Student: The target is an anti-sigma factor antagonist from Dactylosporangium: MTDGIATGTVGGCVVVTPTGALDVATSPELHSLLHQTLDDGETRLVLDLSQVDFIDSTALRVLVSIHKRLREGGGFAVVCPHARIRRIFDLTALDRVLTLTDTVDEALEALSRPQP

The starting nanobody, numbered sequentially along its chain, is: EVQLLESGGGLVQPGGSLRLSCAASGFTFDDYDMSWVRQAPGKGPEWVSGILAVGGSTYYARSVKGRFTISRDNSKNTLYLQMNSLRAEDTAVYYCARSILYVNYDDVGVDADYRGQGTLVTVSS

Predicted starting complex, target first:
Amino acid sequence: MTDGIATGTVGGCVVVTPTGALDVATSPELHSLLHQTLDDGETRLVLDLSQVDFIDSTALRVLVSIHKRLREGGGFAVVCPHARIRRIFDLTALDRVLTLTDTVDEALEALSRPQP
Amino acid sequence: EVQLLESGGGLVQPGGSLRLSCAASGFTFDDYDMSWVRQAPGKGPEWVSGILAVGGSTYYARSVKGRFTISRDNSKNTLYLQMNSLRAEDTAVYYCARSILYVNYDDVGVDADYRGQGTLVTVSS
């Protein structure tokens, strides 16, 4: 279990970096952290999954809840460079819903663009 | 508390169709992934299909893809499985399950935390 969910601010976005497994045991902590960040007034959020080696649908529900909060007036991007972990998004078609990038820099760029 | 009740099973000829239903109660249906699992006589359980809570994204085992369609109606707390082009090997008890999709470096899998009593589908000439 990680008490080591790293957070930082880069280019006006909060970047959150969990490590290890995102599952039923760890998703509640992630959920609380992300929603608290938004409650504190942040409107641009990057979730960096580059250090995640297991993910399940409890984590996907968290990501969707954040997406819903930010789809009007904010931005949410998910960094997922590891092809095997990225499969959960392909299998669930969330790759058509969420902004997925390979790097934090790409995520920051995606969140700086105006919506059509 | 959590209750899942399947219905719609029966005897059908090869090439026929059935629609299974699963009535859910005791939890907020909209928030959960759902799946169908089947168990043929004398065999272990086999995952058939799943549907994600948000967005309604669906996924299928290779053995049923193109023939079966999973859907849900959140206003009725009901999960469905439309089964077309049925074959003898589809004979099984079909269970509705509240489920968790997962991925790691080695595997994609589904765990279920609750399962109903099942409904029998028999495909026989």

How does it sit?

Tutor: Its CDR3 pairs backbone to backbone with the target, L101 with target S57 and V103 with target I55, while Y102 rests against target F54 and D56. In CDR1, D31 and D33 hydrogen-bond to target R61 and S57, respectively. In CDR2, L52 meets target T92 and V54 meets target V64. All structures and binding effects here come from computation, not measurement.

Student: What does N104G do in CDR3?

Tutor: It is predicted to be harmless. Asparagine's packing against target F54 gives way to a backbone hydrogen bond with target R84, perhaps an even trade. The starting design remains our template.

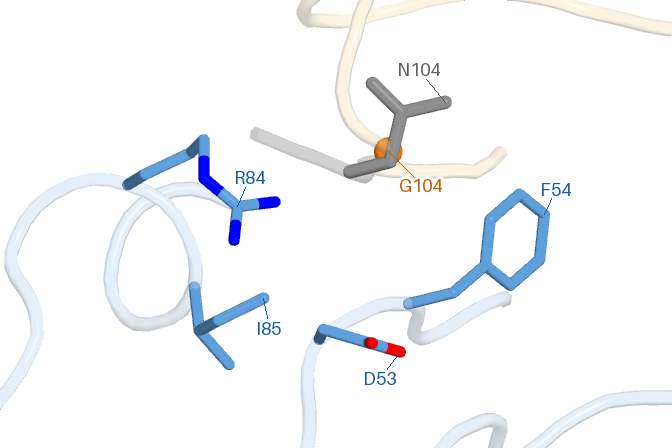
N104G near target D53, F54, R84 and I85, with the old side chain gray, the new residue orange and target residues blue. In every panel, a dashed line is a polar contact in that particular model; some don't hold up in repeat predictions, and the text doesn't count them.

Student: And L52I, in CDR2?

Tutor: Predicted affinity increases, and this mutant becomes the template. Both isomers lie against target T92, so the contacts alone don't explain the gain.

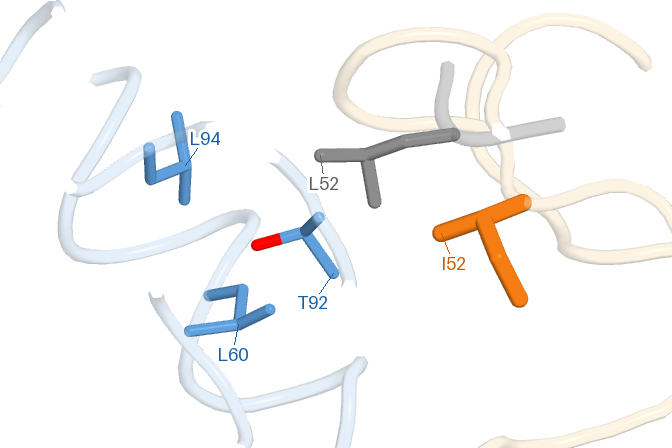
L52I near target L60, T92 and L94.

Student: What about I52D/S57V/Y102W/V108W?

Tutor: Predicted affinity decreases sharply, and no reliable pose emerges. In the template, binder S57 hydrogen-bonds to the backbone of target L91, while the other three provide packing. Added charge or bulk may disrupt that fit, but no single mutation can be blamed.

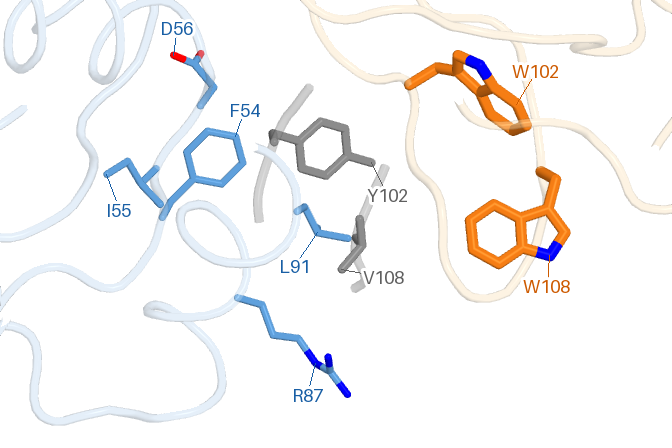
V108W and Y102W, overlaid on the template's pose, near target F54, D56, R87 and L91.

Student: How does G55L fare in CDR2?

Tutor: It is predicted to be helpful and is carried forward. Glycine only grazes target T92, whereas leucine reaches target A93 and L94, probably covering nonpolar surface that glycine leaves open.

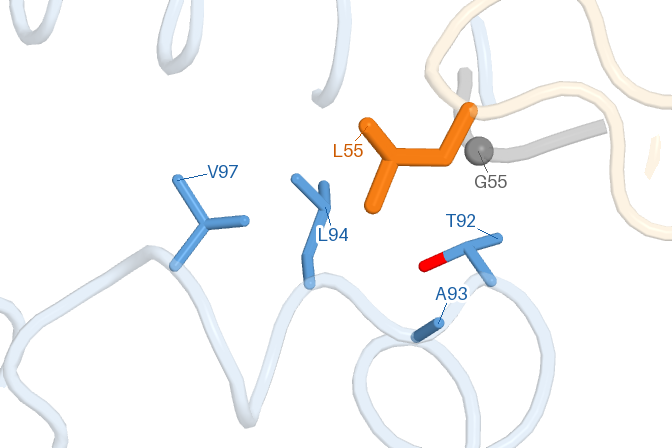
G55L near target T92, A93, L94 and V97.

Student: And V54I next door?

Tutor: Predicted affinity is about unchanged, so valine stays. Isoleucine keeps the contacts with target V64 and L94 and adds target L60 and R61. Touching more residues need not improve a design.

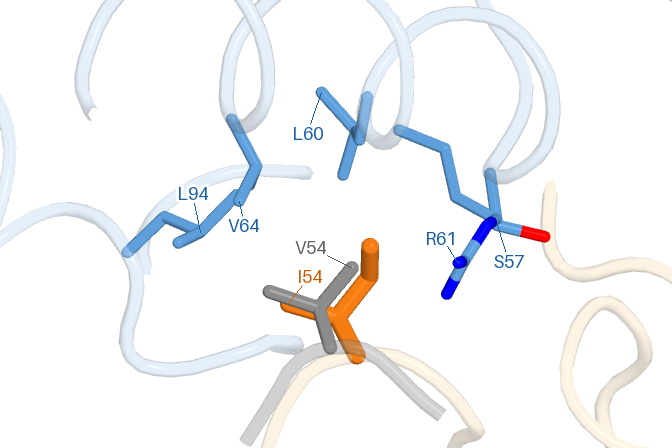
V54I near target L60, R61, V64 and L94.

Student: What does I100L do in CDR3?

Tutor: It is predicted to be harmless, but is not kept. Packing shifts from target D56 to target T58, suggesting that either isomer finds an adequate resting place.

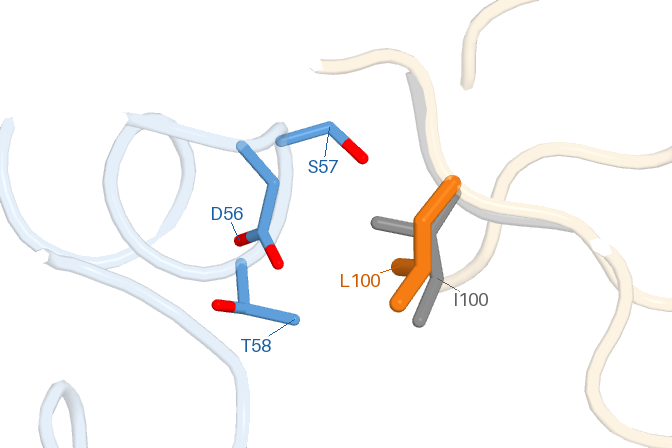
I100L near target D56, S57 and T58.

Student: What about V54A?

Tutor: Predicted affinity increases, giving a new template. Alanine gives up valine's packing on target V64 and L94, but its neighbors adjust: binder L55 reaches target V64, binder I52 meets target S57, and binder D33 forms a salt bridge with target R61. Although a few other contacts disappear, the smaller side chain may let the loops settle better.

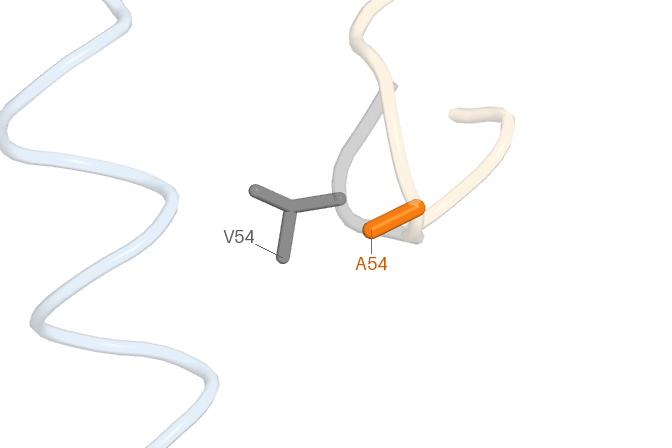
V54A, with the previous binder overlaid on the new pose and no target residue close enough to draw.

Student: And L101E/N104V/D106N/V108I, all in CDR3?

Tutor: The combination is predicted to be very harmful, leaving no trustworthy pose. Binder L101 normally lies against target I88, so glutamate could bury a charge there. Binder N104 and V108 also contact the target, however, and their effects cannot be separated.

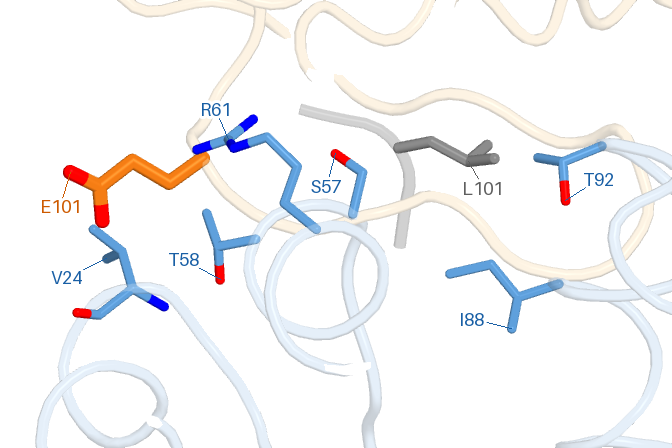
L101E, overlaid on the template's pose, near target S57, T58, I88 and T92.

Student: What happens with L55G?

Tutor: Predicted affinity decreases greatly. Leucine's packing on target V64 and L94 is lost, and glycine merely brushes target T92 and A93. The salt bridge from binder D33 goes too, suggesting that leucine helps seat more than its own loop.

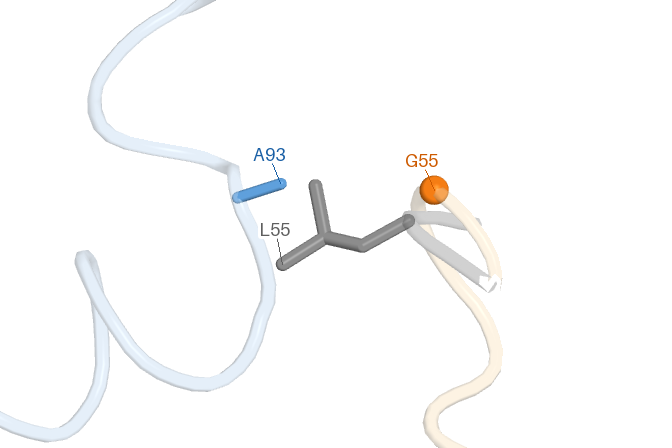
L55G near target A93, with the previous binder overlaid on the new pose.

Student: How about D33W in CDR1?

Tutor: It is predicted to be very harmful, and the binder cannot be placed with confidence. Aspartate hydrogen-bonds to target S57 and pairs with the positive target R61. Tryptophan lacks the charge and is probably too bulky for this polar spot.

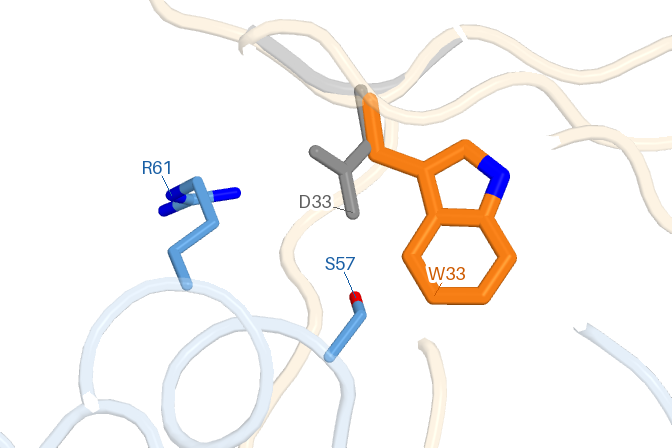
D33W, overlaid on the template's pose, near target S57 and R61.

Student: And I52V?

Tutor: Predicted affinity decreases. Isoleucine packs against target S57 and T92, while valine, one carbon smaller, hardly reaches either. Binder D33 also loses its salt bridge. Reach appears to matter here.

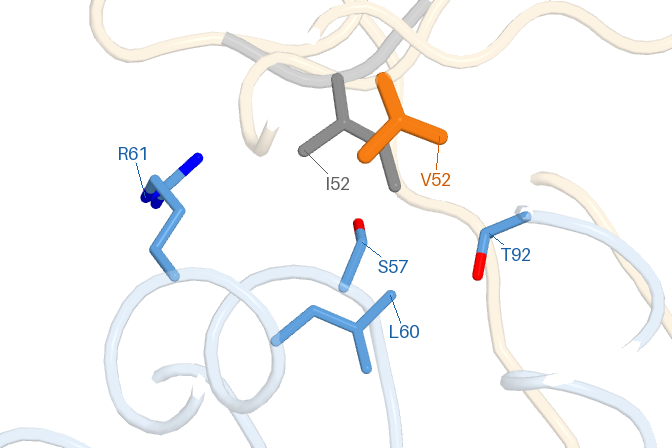
I52V near target S57, L60, R61 and T92.

Student: What does I52S/Y59L/V103I/N104V do?

Tutor: Predicted affinity decreases steeply, with no dependable pose. Besides shrinking binder I52, this mutant alters residues that pack on target L91 (binder Y59), target I85, R87 and I88 (binder V103), and target F54 (binder N104). Any of these changes could contribute.

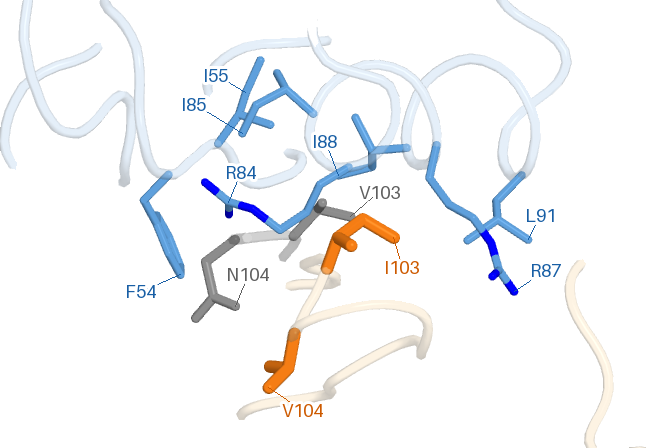
V103I and N104V near target F54, I55, I85, R87 and I88.

Student: And Y102N alone?

Tutor: That mutation is predicted to be very harmful. Asparagine still touches target F54 and D56, so the contact partners don't explain the drop. Tyrosine's broad ring may cover the phenylalanine in a way a small amide cannot.

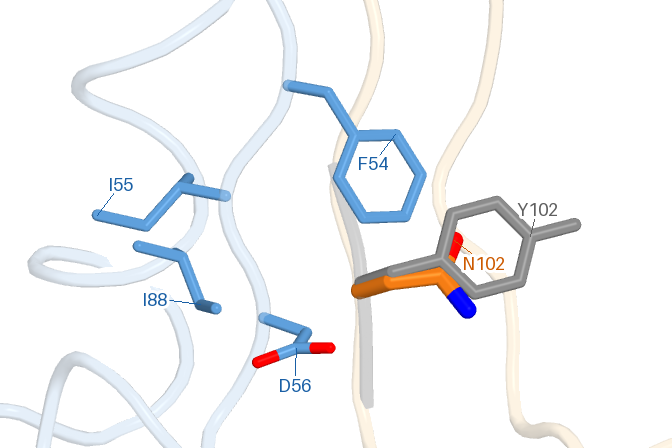
Y102N near target F54, I55, D56 and I88.

Student: What about S57D/T58R/Y59E/Y105D on the binder?

Tutor: There is a large decrease in predicted affinity, and the pose is uncertain. Binder S57 and T58 only skim the target, but binder Y59 packs against target L91, and binder Y105 against target D53, H82 and I85. Replacing both rings with acids may cost that packing, though neither change is isolated.

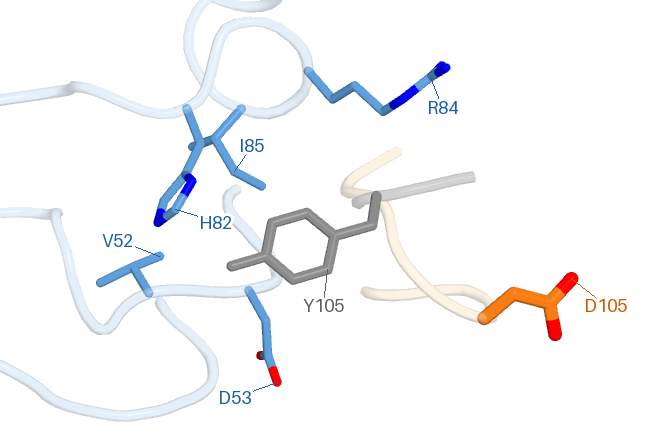
Y105D, overlaid on the template's pose, near target D53, H82, R84 and I85.

Student: And I52L/N104G/Y105R/D106G?

Tutor: Together they are predicted to be helpful, and all enter the template. Binder L52 keeps target T92 but loses target S57. Binder G104 trades contacts with target F54 and R87 for a backbone hydrogen bond to target R84, which binder R105 and G106 only graze. Tyrosine's packing is lost, while binder A54 gains target V64 and binder L55 gains target V97. The glycines may let CDR3 relax, but the credit belongs to the set.

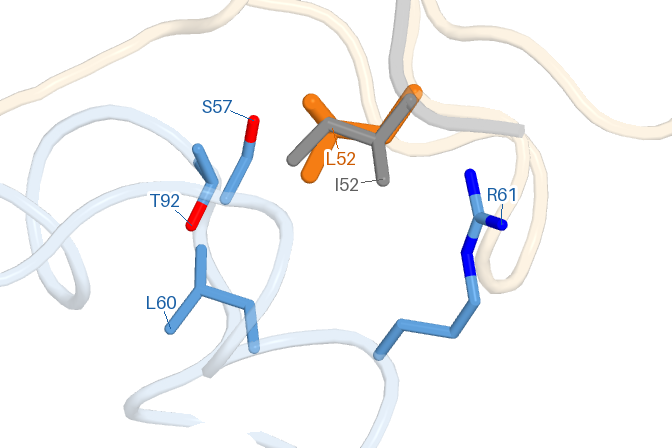
I52L near target S57, L60, R61 and T92.

Student: How does L101H fare?

Tutor: Predicted affinity decreases sharply, so leucine stays. Histidine preserves the backbone hydrogen bonds to target S57 but leaves target I88 and L91 for target T92. A polar ring probably suits this hydrophobic patch poorly, and a new salt bridge from binder R105 to target D53 does not compensate.

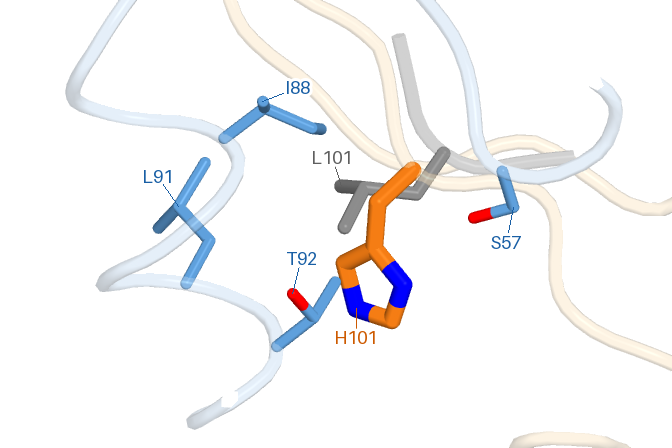
L101H near target S57, I88, L91 and T92.

Student: Which design ranks highest overall?

Tutor: The one carrying V54A/G55L/N104G/Y105R/D106G, with position 52 back at leucine. Its predicted affinity is far above the start's, and its modelled interface is confident.

Its sequence is: EVQLLESGGGLVQPGGSLRLSCAASGFTFDDYDMSWVRQAPGKGPEWVSGILAALGSTYYARSVKGRFTISRDNSKNTLYLQMNSLRAEDTAVYYCARSILYVGRGDVGVDADYRGQGTLVTVSS

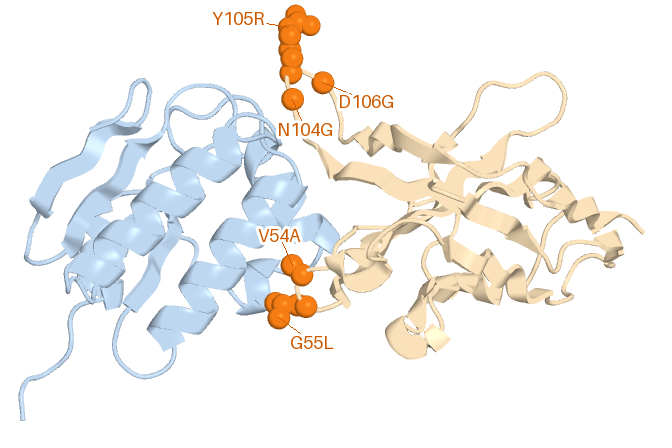
The whole final complex, with the target pale blue, the binder pale orange and side chains that differ from the start as orange spheres.

Student: So what does this target want from a binder?

Tutor: The predictions favor a CDR3 that pairs its backbone with target I55 and S57, places nonpolar L101 and V103 against the helix bearing target I88, and lays aromatic Y102 on target F54. In CDR1 they favor small, acidic D33 beside target S57 and R61. In CDR2 they favor isoleucine or leucine at 52, with isoleucine ahead in the direct comparison, a small alanine at 54, and leucine at 55 reaching toward target V64 and V97. Binder positions 100 and 104 tolerate some change, as do 105 and 106 in the right combination. The predictions argue against shortening binder residue 52, stripping the side chain from 55, putting a bulky ring at 33, making 101 polar or replacing the ring at 102 with a small amide.